Nanobody variants against a DUF6894 domain-containing protein

The target was a DUF6894 domain-containing protein from Methylobacteriaceae.

Target sequence: MLLYIDVVDGDTFTRDEDGLEFADLGEACAAAVALLPALARDAVQGPRRCAAMLREHERCIAAEIRDEAGAVLFRTRLRLDMEWPESGR

Starting nanobody, numbered sequentially: EVQLVESGGGVVQPGGSLRLSCAASGFISNIVYMWWYRQAAGIERELIASIILHYLKTYVDSVKGRFTISRDNSENTMYLQMNSLRAEDTGLYYCAADVYSLEGGYADFDEYWGQGTLVTVSS

All structures and changes in binding described here were computed, and none was checked by experiment.

The first candidate, I52L/F109Y, was predicted to be tolerated, with binding about unchanged. In CDR2, Leu52 kept isoleucine's contacts with target Leu35 and Leu39 but lost Ala38. In CDR3, Tyr109 still lay against target Pro37 and added packing and a backbone hydrogen bond at Ala34. Lost CDR1 contacts may have offset that gain. The starting design remained the parent sequence.

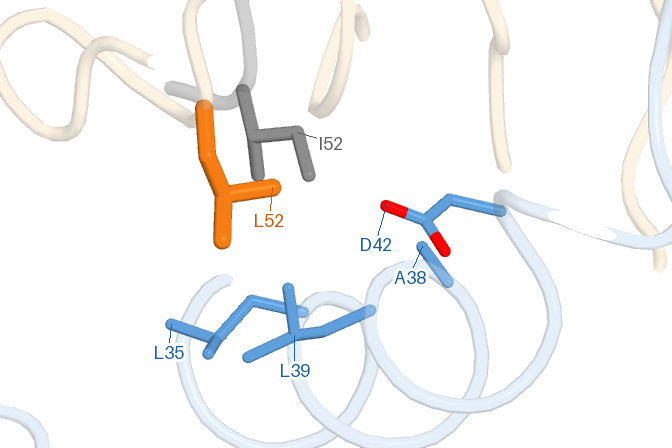
I52L beside target Leu35, Ala38 and Leu39, with the old side chain gray, the new one orange and target residues blue. Only one of the repeated predictions is pictured each time, with dashes for its possible hydrogen bonds; a bond that most other predictions lack is treated as absent in the text.

H54Y was predicted to diminish binding. His54 in CDR2 had hydrogen-bonded to target Asp16 and rested against Gly19 and Leu20. The larger tyrosine may not have suited that spot, but no reliable pose emerged to show why.

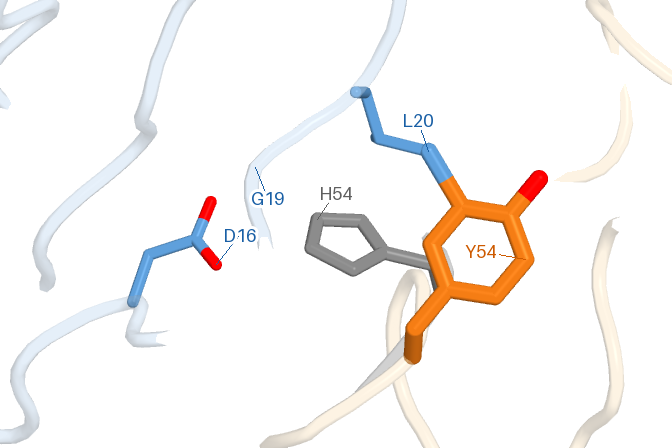
H54Y near target Asp16, Gly19 and Leu20.

The L53M/Y55R candidate was expected to be a weaker binder. In CDR2, Leu53 had contacted target Ile5 and Leu35, while Tyr55 had hydrogen-bonded to the Ile5 backbone and lain against Thr14 and Asp16. More flexible side chains might hold these contacts poorly, although the complex could not be modelled with confidence and neither swap was isolated.

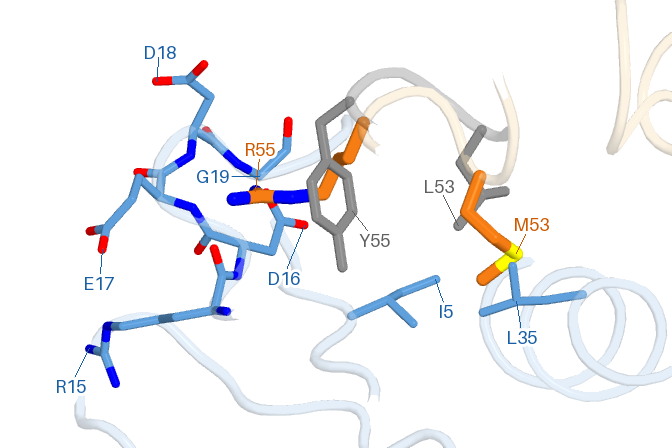
L53M/Y55R laid onto the earlier design's pose, near target Ile5, Arg15, Asp16 and Leu35.

Y33D/I52L was predicted to be damaging. Tyr33 in CDR1 had met target Ala38 and Arg41 and hydrogen-bonded to Asp42, on the same helix that binder Ile52 contacted. The candidate had no dependable pose. Since I52L had been tolerated in another pairing, a negative charge near target Asp42 was a plausible but unproven cause.

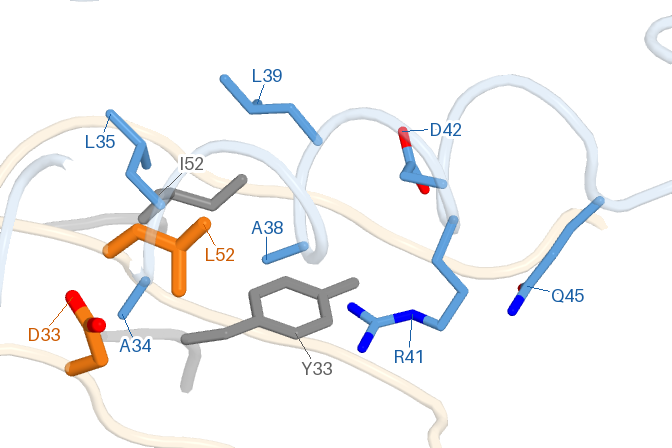
Y33D/I52L beside target Leu35, Ala38, Arg41 and Asp42.

A107V/F109V, both in CDR3, was predicted to boost binding. Ala107 had made no consistent contact, whereas valine reached target Ala30. Position 109 gave up the ring's contact with target Pro37 and only grazed Ala34. Elsewhere, binder Leu56 gained target Val7 and binder Tyr100 gained Ala31, while binder Ile52 lost Leu35. Compact hydrophobic groups may have fitted this alanine-rich helix better, though the credit could not be divided. This candidate became the parent sequence.

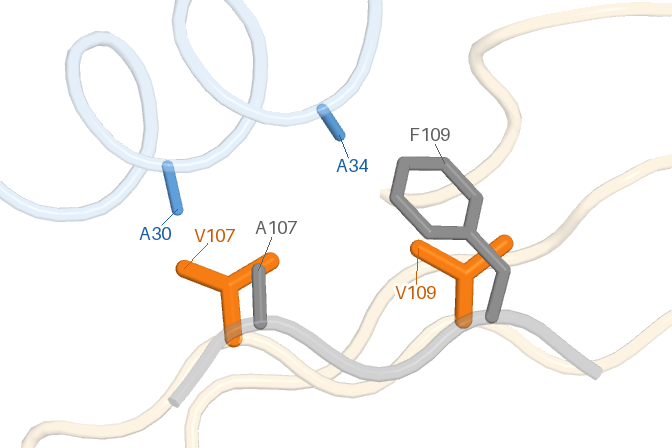
A107V/F109V near target Ala30 and Ala34, with the old binder laid onto the new pose.

Y33A was predicted to be advantageous. The swap removed tyrosine's hydrogen bond to target Asp42 and its packing against Arg41, leaving only a light touch on Ala38. However, binder Trp35 now settled against target Ala38 and Arg41, and binder Val107 reached Ala34. A small, uncharged residue apparently made room for the nearby tryptophan. Y33A was carried forward.

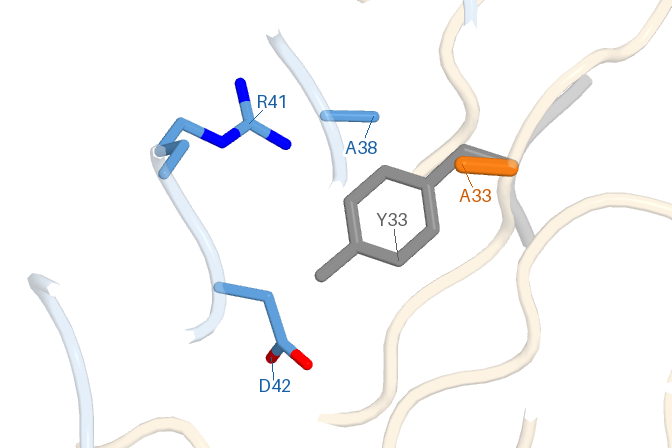
Y33A beside target Ala38, Arg41 and Asp42.

With H54S, the nanobody was expected to be a weaker binder. His54 leaned on target Leu20 in the parent sequence, and the shorter serine scarcely reached it. A new hydrogen bond from binder Tyr100 to the backbone of target Glu27 did not appear to compensate. Taken with H54Y, this suggested that histidine's size and polarity suited the site.

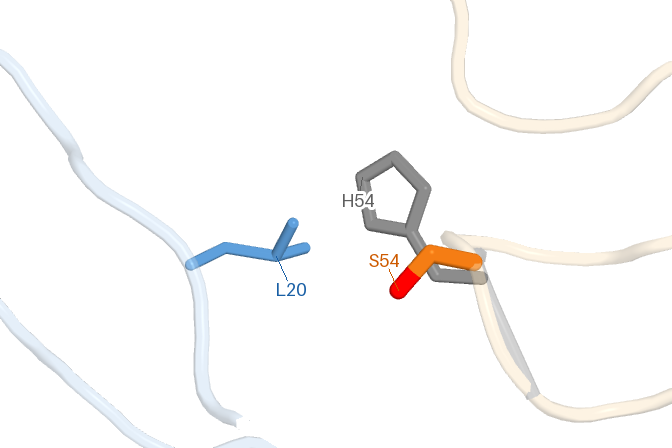
H54S next to target Leu20.

L56A/Y100I was predicted to be severely damaging. Leu56 in CDR2 had covered target Val7 and Thr14, and Tyr100 in CDR3 had spanned target Ala30, Ala31 and Ala34. Shrinking both probably removed packing from the strands and the helix at once. No trustworthy pose was obtained, and each swap's share remained unknown.

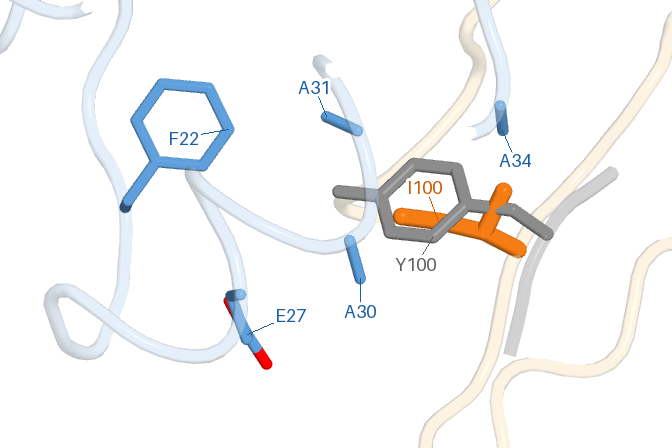
Y100I near target Phe22, Glu27, Ala30, Ala31 and Ala34.

The I52F candidate was expected to be a stronger binder. Isoleucine had contacted target Ala38 and Leu39, and phenylalanine extended this to Leu35 and Asp42, probably covering the helix's hydrophobic face more fully. Binder Trp35 also gained a hydrogen bond to target Asp42, although binder Glu111 lost a salt bridge to Arg41. The swap joined the parent sequence.

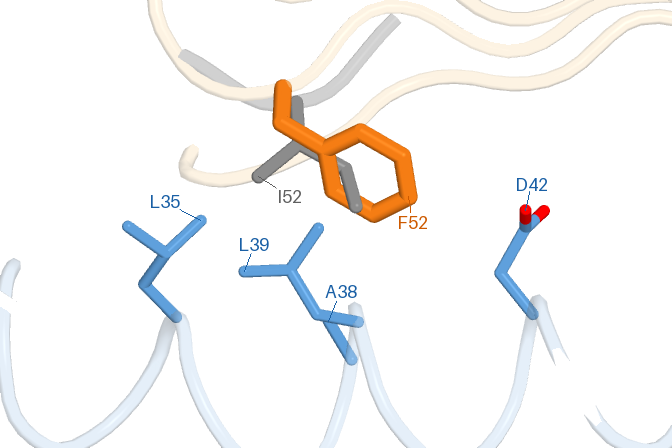
I52F beside target Leu35, Ala38, Leu39 and Asp42.

Together, the swaps L53I/Y100H were predicted to diminish binding. Ile53 kept leucine's contacts with target Ile5 and Leu35, but both it and binder His54 lost target Leu20. His100 met the same target alanines as tyrosine had. Either the loss at Leu20 or a smaller, more polar ring over the alanines could have been responsible.

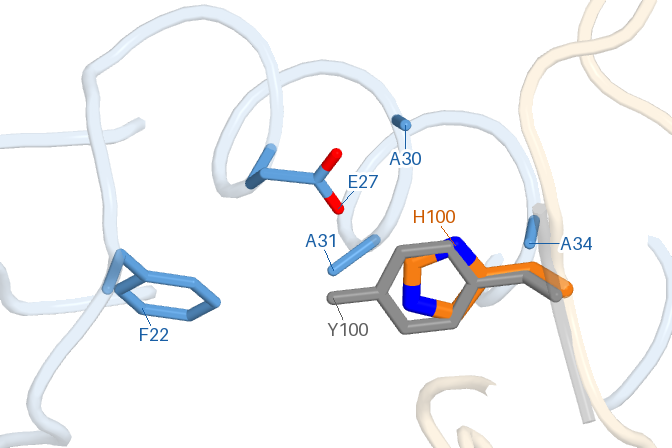
Y100H near target Phe22, Glu27, Ala30, Ala31 and Ala34.

V107I was predicted to leave binding about the same. Both side chains sat against target Ala30 and Val33, so the extra carbon found no new partner, and binder Val109 lost its contact with target Ala34. Valine was retained.

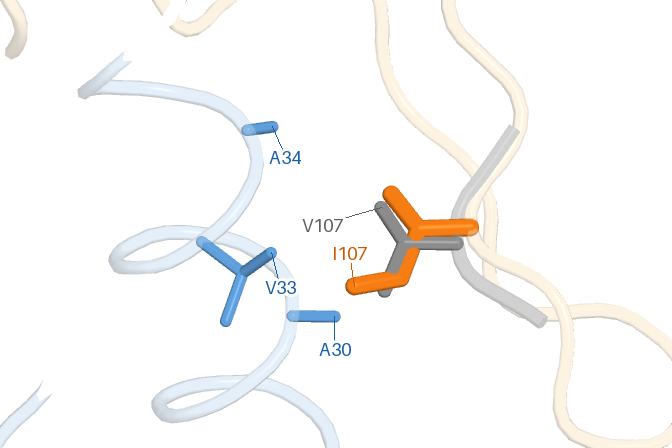
V107I beside target Ala30, Val33 and Ala34.

The CDR3 swap L102I was predicted to be neutral. Leucine had only brushed target Gly26, Glu27 and Ala30, while isoleucine rested more fully on Ala30. The position seemed peripheral to the interface, and the parent sequence was kept.

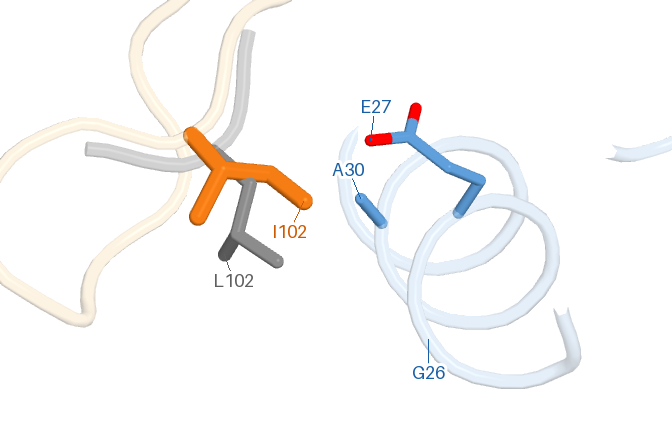
L102I near target Gly26, Glu27 and Ala30.

Y100F was predicted to be tolerated, with no clear gain. Phenylalanine preserved the packing across target Ala30, Ala31 and Ala34 and also touched Glu27, suggesting that the ring mattered more than tyrosine's hydroxyl. The swap was not carried forward.

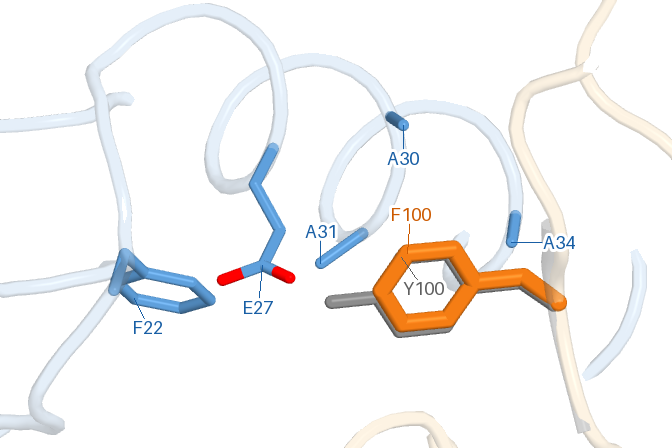
Y100F near target Phe22, Glu27, Ala30, Ala31 and Ala34.

A weaker binder was expected from Y100P. Proline still met target Ala30 and Ala34 but lost Ala31, which binder Val32 picked up. It lacked tyrosine's broad, flat surface and may also have constrained the CDR3 backbone unfavorably.

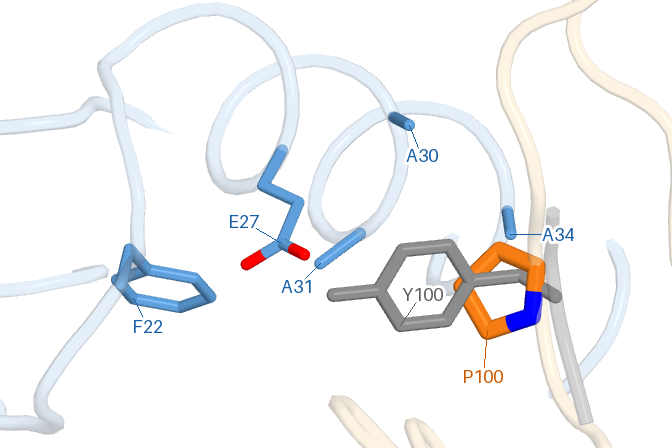
Y100P near target Phe22, Glu27, Ala30, Ala31 and Ala34.

W35Y made little difference to predicted binding. In CDR1, tryptophan's packing against target Ala38 and Arg41 and its hydrogen bond to Asp42 gave way to a hydrogen bond with Arg41. Gains elsewhere may have balanced the exchange: binder Leu56 reached target Leu39, and binder Tyr100 hydrogen-bonded to the Glu27 backbone. The parent sequence kept Trp35.

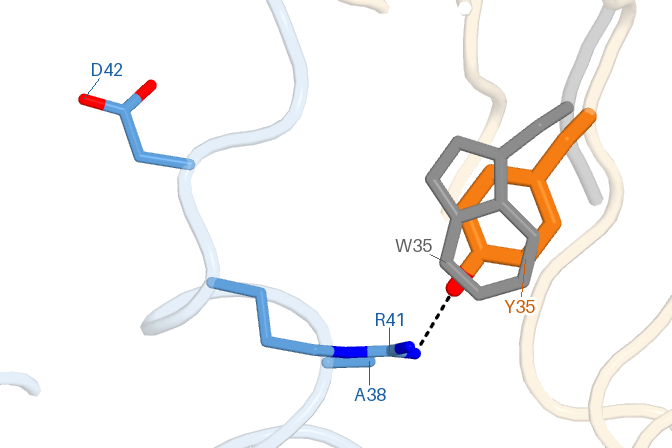
W35Y beside target Ala38, Arg41 and Asp42.

Y55W was predicted to diminish binding. Tryptophan kept the contacts with target Thr14, Arg15 and Asp16 and added Val7, but the hydrogen bond to the Ile5 backbone disappeared, and binder Leu53 lost target Leu20. Added aromatic surface apparently could not replace a well-placed bond to the strand.

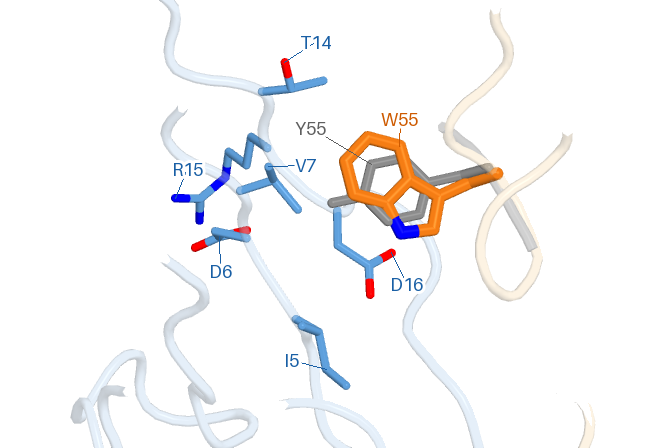
Y55W near target Ile5, Val7, Thr14, Arg15 and Asp16.

The best design overall carried Y33A/I52F/A107V/F109V and was expected to be a much stronger binder than the start. Its interface was modelled with moderate confidence.

Final sequence: EVQLVESGGGVVQPGGSLRLSCAASGFISNIVAMWWYRQAAGIERELIASIFLHYLKTYVDSVKGRFTISRDNSENTMYLQMNSLRAEDTGLYYCAADVYSLEGGYVDVDEYWGQGTLVTVSS

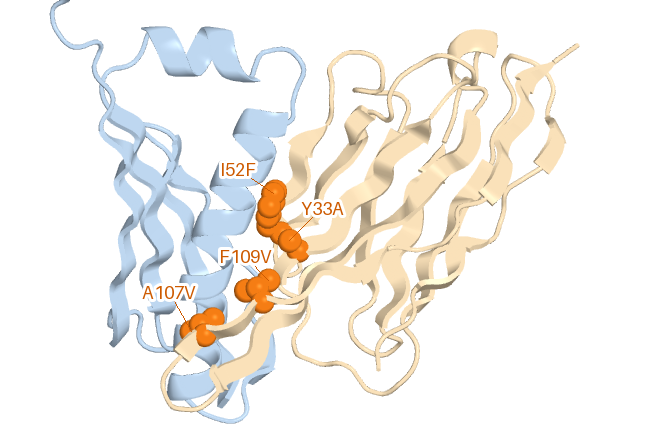
The final complex, with the target pale blue, the binder pale orange and side chains that differ from the start as orange spheres.

Against this target, the predictions favored a largely hydrophobic CDR2 spanning the helix and strands. That meant phenylalanine at 52 over target Leu35, Ala38 and Leu39, histidine at 54 by Asp16 and Leu20, and tyrosine at 55 bonded to the Ile5 backbone. Binder Leu53 and Leu56 completed the patch, although neither was varied alone. In CDR3, they favored tyrosine or phenylalanine at 100 over the target's alanines, with compact aliphatic residues at 107 and 109 as a pair. In CDR1, they favored alanine at 33 alongside tryptophan or tyrosine at 35.

Polar contacts bordered this core in the final model. Binder Trp35, Ser50 and Thr58 hydrogen-bonded to target Asp42, and binder Asp98 and Asp61 formed salt bridges with target Arg41 and Arg48, respectively. Of these positions, only 35 was varied.

The predictions argued against tyrosine or serine at binder position 54, tryptophan at 55 and proline at 100. From paired swaps only, they also cautioned against aspartate at 33, L53M/Y55R, L53I/Y100H and, most of all, shrinking Leu56 and Tyr100 together.